# Minibinder variants against an Actinomycetes YCII-related domain-containing protein

Target sequence: MFHVLKSTYLQPPDIVNQTRPAHLEWLKGEVAAGRIVLAGRLEDETGAVLITGDISADEARAIVDDDPYTAAEVARYELTPFNGAFRAPGL

Starting binder: NDLEGLSPEEREELLARIERHARAIRRFYARLLAQGDPAKAQSILAGLYRSVSPMFRRQLTELFEGSDDPIARSIARVYRRVDANQ

This is the structural model for those sequences.
């Protein structure tokens, strides 16, 4: 299954920005490993959307639990599985 | 007292939350160290620590100091250095 990982920020931008360098290093690792295939902030900047590759629900939970934003309680995630029936080449 | 006024259930839930965050931080820092730049890894870890609430900072530091794991102890040393510089 693929997963939508939707984050919501729990702290003001100043606090989120203090955690952001750690978050970006984590994200870079997840993208390099192919566990996350697309990521970006929402247009209203209240959170972000990350799309996983084809992984288990337990793996998707582990990804969000390892995000520095989660460990600092700067963000929370909602996870939505979907079957990925139509995929761009390389997914 | 960080735990004062909490029911037994609230205390258990809070401690479990702190332990989950500590395990995630330890895994994250291990991955940073594997990149081969310890100074950068320490700088990123310090920034993460500064974003954590004062109560969680105290609890995380005590948890890491009490661990036999060398990576956890190295996290505690970074945390203590940050605290000493504030």
């Amino acid at each position: 299954m693929f997963h939508v990982l939707k984050s919501t920020y729990l702290q003001p931008p100043d606090i989120v920005n203090q955690t952001r360098p750690a978050h970006l290093e984590w994200l870079k690792g997840e993208v390099a490993a192919g566990r996350i295939v697309l990521a970006g902030r929402l247009e209203d900047e209240t959170g972000a959307v990350l799309i996983t590759g084809d992984i288990s629900a337990d793996e998707a939970r582990a990804i969000v639990d390892d995000d520095p934003y989660t460990a600092a309680e700067v963000a929370r995630y909602e996870l939505t599985p979907f079957n990925g029936a139509f995929r761009a080449p390389g997914l | 007292n960080d735990l004062e006024g909490l029911s037994p259930e609230e205390r258990e839930e809070l401690l479990a939350r702190i332990e989950r965050h500590a395990r995630a931080i330890r895994r994250f820092y291990a991955r940073l160290l594997a990149q081969g730049d310890p100074a950068k890894a320490q700088s990123i870890l310090a920034g993460l620590y500064r974003s954590v609430s004062p109560m969680f900072r105290r609890q995380l530091t005590e948890l890491f100091e009490g661990s036999d794991d060398p990576i956890a102890r190295s996290i505690a040393r970074v945390y203590r250095r940050v605290d000493a510089n504030q």

All structures and outcomes below were predicted by computer, and none was measured in an experiment.

## 1. Phe28Pro

Phe28, in the binder's first helix, lay against target Ala22, Glu25, Trp26 and Pro68. With proline there, the variant ranked far worse than the starting design, which remained the reference. No reliable binding pose emerged. Proline probably both emptied the space filled by the ring and disturbed the helix, since it lacks a backbone NH.

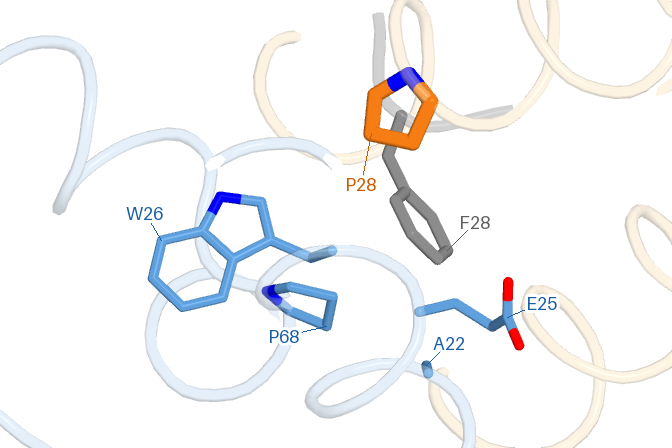
Phe28Pro laid onto the reference pose, with the old side chain in gray, the new in orange, and target Ala22, Glu25, Trp26 and Pro68 in blue. These views use one predicted model apiece and draw its polar contacts as dashes; a bond that most other predictions lack is treated as absent in the text.

## 2. Phe28Ile + Arg50Asp

The same ring became isoleucine, while Arg50, which grazed target Gln18 from the binder's second helix, became aspartate. Predicted affinity was far lower, and the binder could not be placed with confidence. Isoleucine may have covered too little of the patch, or aspartate may have suited this acidic site poorly; the effects could not be separated.

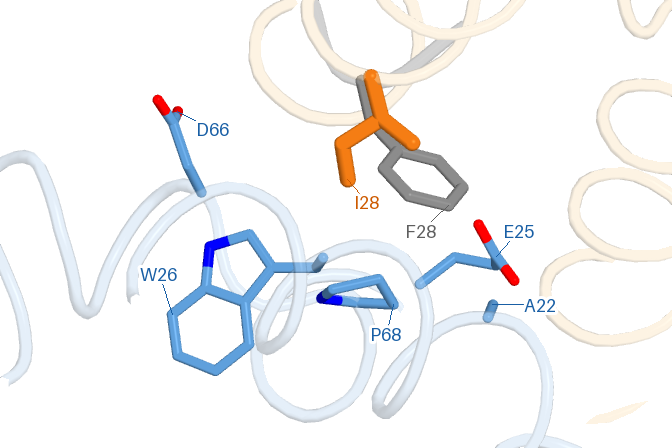
Phe28Ile on the reference pose, beside target Ala22, Glu25, Trp26 and Pro68.

## 3. Arg50Lys + Phe56Leu

Binder Arg50, at the edge of target Gln18, became lysine, and Phe56, which rested on target Glu73 from the third helix, became leucine. The variant ranked far better and became the reference.

Both new residues kept the old partners, while binder Ser51 gained packing against target Gln18 and Thr19. Smaller side chains of the same character may have let the binder settle closer, but neither change could be credited alone.

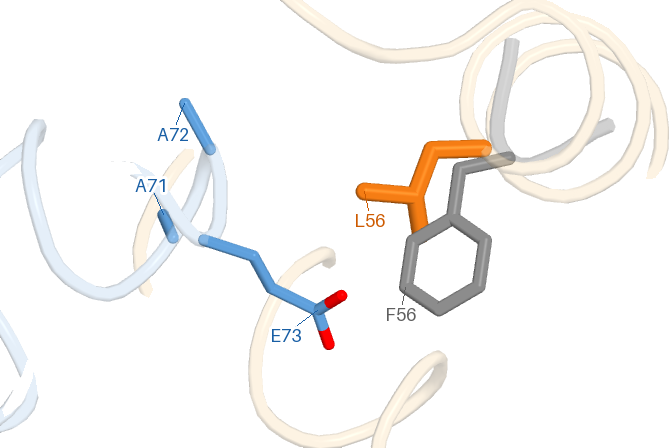
Phe56Leu with target Ala71, Ala72 and Glu73.

## 4. Phe28Val

Valine replaced the binder ring that spanned target Ala22, Glu25, Trp26 and Pro68. This variant was predicted to bind far more weakly, and its pose was uncertain. Although hydrophobic, valine is short and branches next to the backbone, so it probably could not reach across the patch.

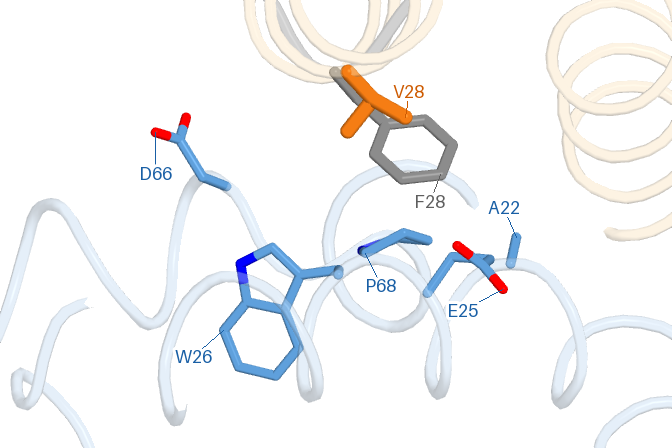
Phe28Val on the reference pose, near target Ala22, Glu25, Trp26 and Pro68.

## 5. Ser51Leu

Ser51, in the binder's second helix, touched target Gln18 and Thr19 and hydrogen-bonded to the latter. Leucine in its place ranked far worse. No dependable complex was modelled, plausibly because the change removed a hydroxyl and forced a larger group into a close contact.

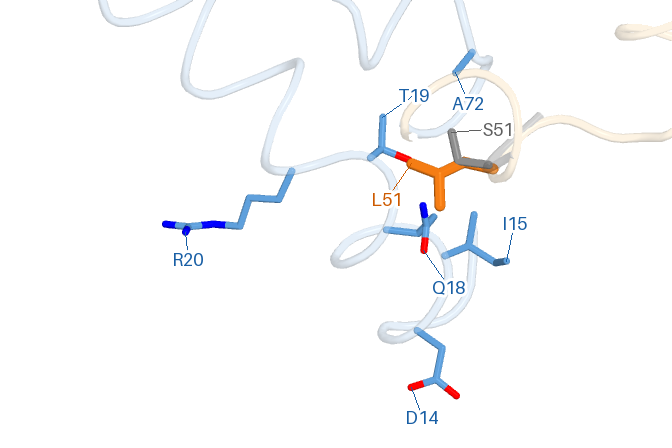
Ser51Leu on the reference pose, among target Ile15, Gln18, Thr19 and Ala72.

## 6. Phe28Asn

Here binder Phe28, seated on target Ala22, Glu25, Trp26 and Pro68, gave way to a small polar amide. The result was a far lower predicted affinity, with no trustworthy pose. Asparagine offers little nonpolar surface and is costly to bury without hydrogen-bond partners, which likely made it a poor match.

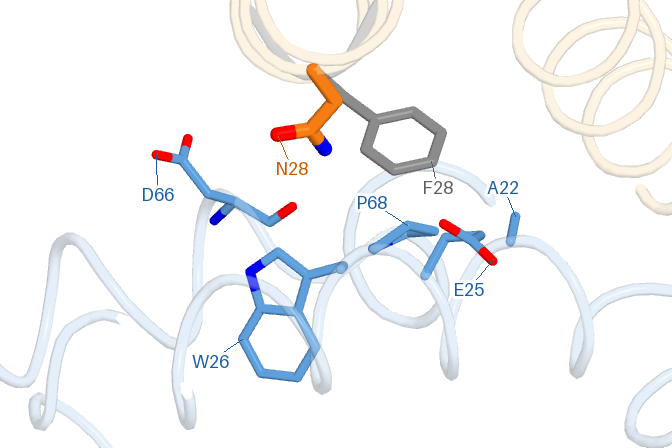
Phe28Asn on the reference pose, facing target Ala22, Glu25, Trp26 and Pro68.

## 7. Ser51Glu

Glutamate replaced the binder serine that sat against target Gln18 and hydrogen-bonded to Thr19. The variant ranked far worse, and its placement was unresolved. Since leucine had fared similarly, the position seemed to need a small side chain or the hydroxyl itself, and polarity alone was not enough.

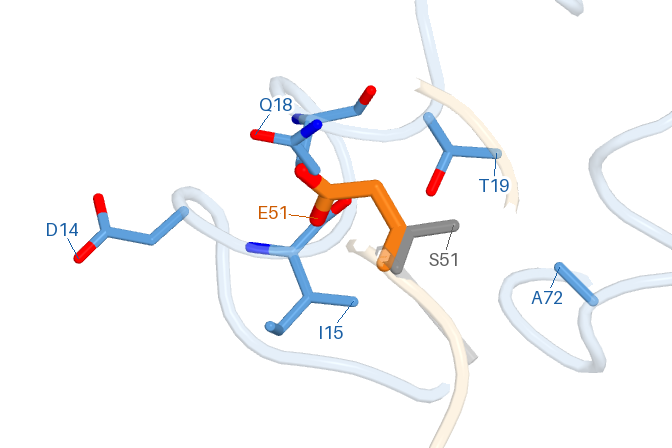
Ser51Glu on the reference pose, with target Asp14, Ile15, Gln18 and Thr19.

## 8. Lys40Arg

Lys40, in the binder's second helix, formed a salt bridge with target Glu25. With arginine, the binder was predicted to bind more tightly, and this variant became the reference.

Arg40 made the same salt bridge, so the contacts alone did not explain the gain. Its broad guanidinium group may have met the carboxylate with better geometry.

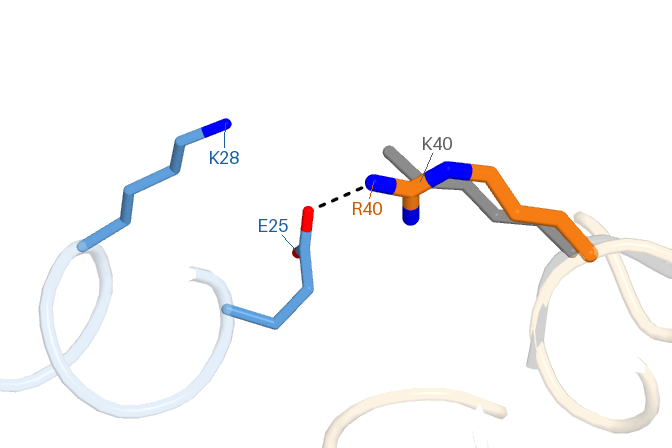
Lys40Arg with target Glu25 and Lys28.

## 9. Arg27Glu

This change reversed the charge of Arg27, which paired with target Asp66 from the binder's first helix. It ranked far worse.

Glu27 found no steady partner, and the binder shifted. Binder Ile44 and Leu48 came away from target Glu25 and Ala22, respectively, and binder Gly47 lost its backbone hydrogen bond to target Gln18. Turning attraction into repulsion apparently unsettled the neighboring helix too.

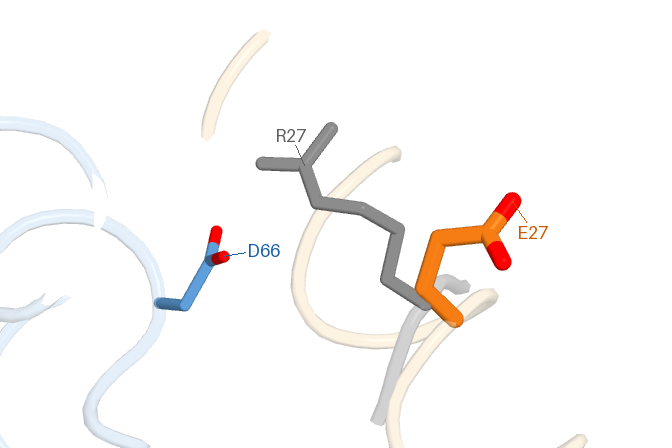
Arg27Glu with target Asp66.

## 10. Leu56Arg

Binder Leu56, which leaned on target Glu73, became arginine. Predicted affinity was far lower, and no convincing pose was found. A nearby acid thus did not guarantee a useful salt bridge. Target Glu73 already engaged binder Arg17 and His21, so position 56 may have served better as nonpolar packing, which both phenylalanine and leucine could supply.

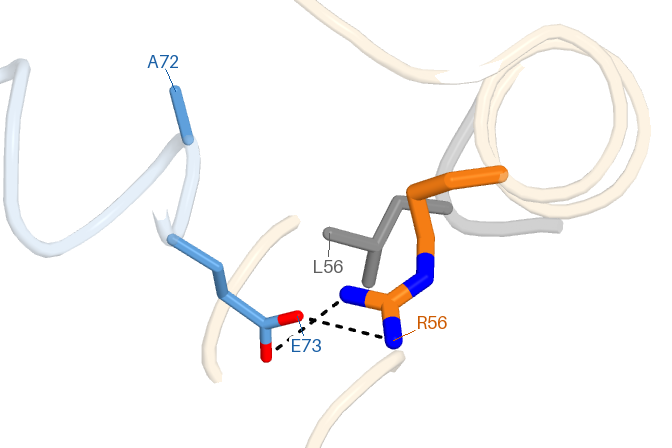
Leu56Arg with target Ala72 and Glu73.

## 11. Phe28Val

Valine again replaced the binder ring lying on target Ala22, Glu25, Trp26 and Pro68, now in a reference carrying Arg40. Once more it ranked far worse and gave no reliable pose. The gain at binder position 40 evidently could not make up for losing the ring.

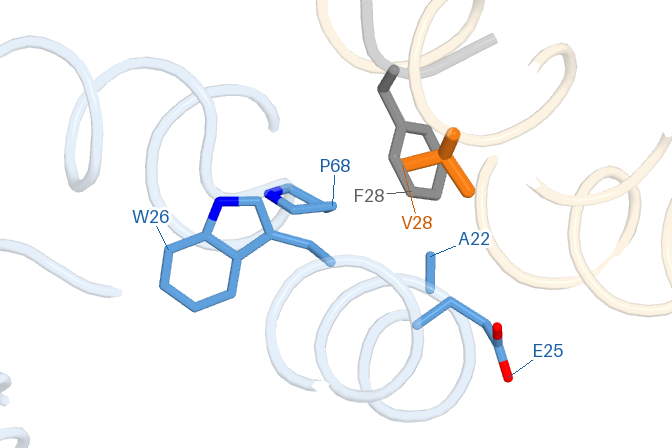
Phe28Val with target Ala22, Glu25, Trp26 and Pro68.

## 12. Arg27Gly + Leu32Val

Two residues of the binder's first helix changed: Arg27, salt-bridged to target Asp66, and Leu32, in contact with target Glu25. The variant was predicted to bind far more weakly, and its position on the target was unclear. Losing the salt bridge was a plausible cause, given Arg27Glu, but reduced packing or a less stable helix could also have contributed.

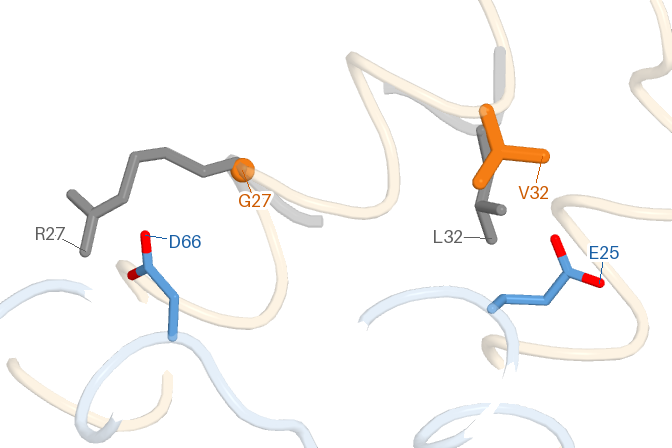
Arg27Gly + Leu32Val on the reference pose, with target Glu25 and Asp66.

## 13. Ala24Gly

Ala24, in the binder's first helix, only brushed target Asp65, Asp66 and Ala71. Removing its methyl group left the ranking about the same, and the reference kept alanine.

Gly24 still skimmed both aspartates. Target Asp66 gained packing from binder Arg27 and a salt bridge from binder Arg31. Meanwhile, binder Leu32 left target Glu25, and binder Gly47 lost its hydrogen bond to target Gln18. These gains and losses may have roughly cancelled.

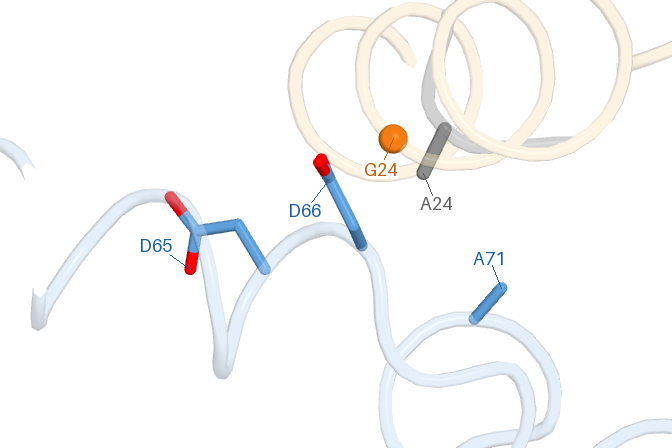
Ala24Gly with target Asp65, Asp66 and Ala71.

## 14. Leu48Phe

Leu48, in the binder's second helix, nestled against target Ala22 and Pro68. Phenylalanine gave a higher predicted affinity and was carried forward.

Phe48 touched target Thr19, Pro68, Ala71 and Ala72, and its backbone hydrogen-bonded to that of target Gln18. Binder Ala24 and Arg27 gained packing against target Asp66, as did binder Ile44 against target Pro21. However, binder Ile25 lost target Ala71, and binder Phe28 lost target Glu25 and Trp26. The wider coverage probably outweighed the cost of accommodating a rigid ring.

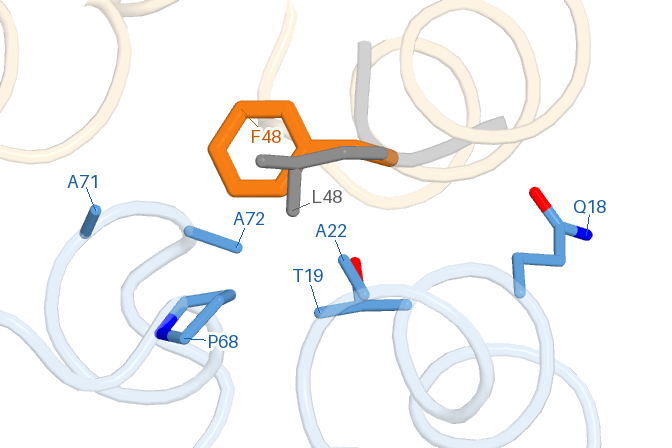
Leu48Phe with target Gln18, Thr19, Ala22, Pro68, Ala71 and Ala72.

## 15. Phe48Lys

Lysine replaced binder Phe48 amid target Thr19, Pro68, Ala71 and Ala72. The variant ranked far worse, with no well-defined pose. Lysine is long, but burying its charge among these mostly nonpolar groups was probably too costly.

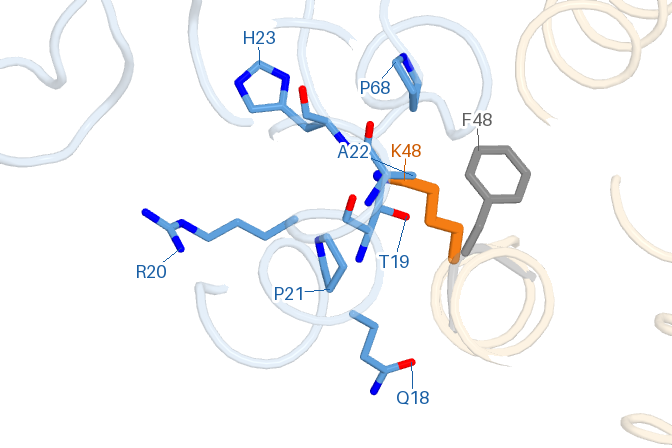
Phe48Lys on the reference pose, near target Gln18, Thr19, Ala22 and Pro68.

## 16. Phe48Met

Methionine replaced the same binder ring, which covered target Thr19, Pro68, Ala71 and Ala72. This variant was predicted to bind more tightly and became the reference.

Met48 lay against target Thr19, Ala22, Pro68 and Ala71, with a backbone hydrogen bond to Thr19. Binder Ile25 regained target Ala71, and binder Phe28 regained target Glu25 and Trp26, although binder Ala24 and Arg27 gave up their packing against target Asp66. A flexible, uncharged chain seemed to fill the space without displacing its hydrophobic neighbors.

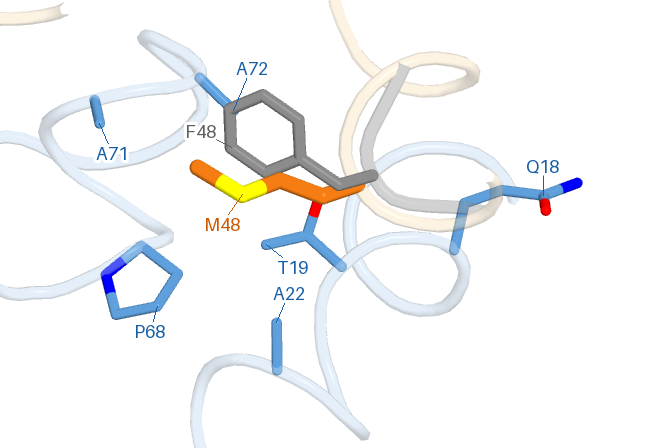
Phe48Met with target Gln18, Thr19, Ala22, Pro68, Ala71 and Ala72.

## What the predictions favored

The best design carried Lys40Arg + Leu48Met + Arg50Lys + Phe56Leu. It ranked far better than the start, and its interface was modelled with confidence.

Its sequence: NDLEGLSPEEREELLARIERHARAIRRFYARLLAQGDPARAQSILAGMYKSVSPMLRRQLTELFEGSDDPIARSIARVYRRVDANQ

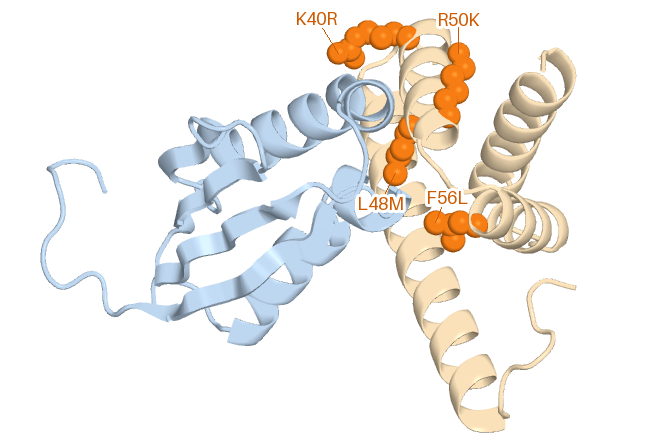
The whole final complex, with the target in pale blue, the binder in pale orange, and side chains that differ from the start as orange spheres.

The predictions favored a hydrophobic center, with binder positions 28 and 48 meeting over target Ala22 and Pro68. Position 28 did best as phenylalanine, though no other aromatic residue was tried. At position 48, methionine ranked above phenylalanine, and phenylalanine above leucine, suggesting that fit mattered more than bulk.

Around that center, the best design paired binder Arg17, Arg27 and Arg40 with target Glu73, Asp66 and Glu25, respectively. The variants supported a positive charge at position 27 and arginine over lysine at 40, while Arg17 was never varied. The predictions also favored the binder's small, hydrogen-bonding Ser51 beside target Thr19, and a nonpolar residue at 56 against target Glu73. Leucine's advantage there was seen only together with binder Lys50.

The changes to avoid in the binder, by these predictions, were proline or a smaller side chain at 28, a positive charge at 48 or 56, a bulkier residue at 51, and an acid at 27 facing target Asp66.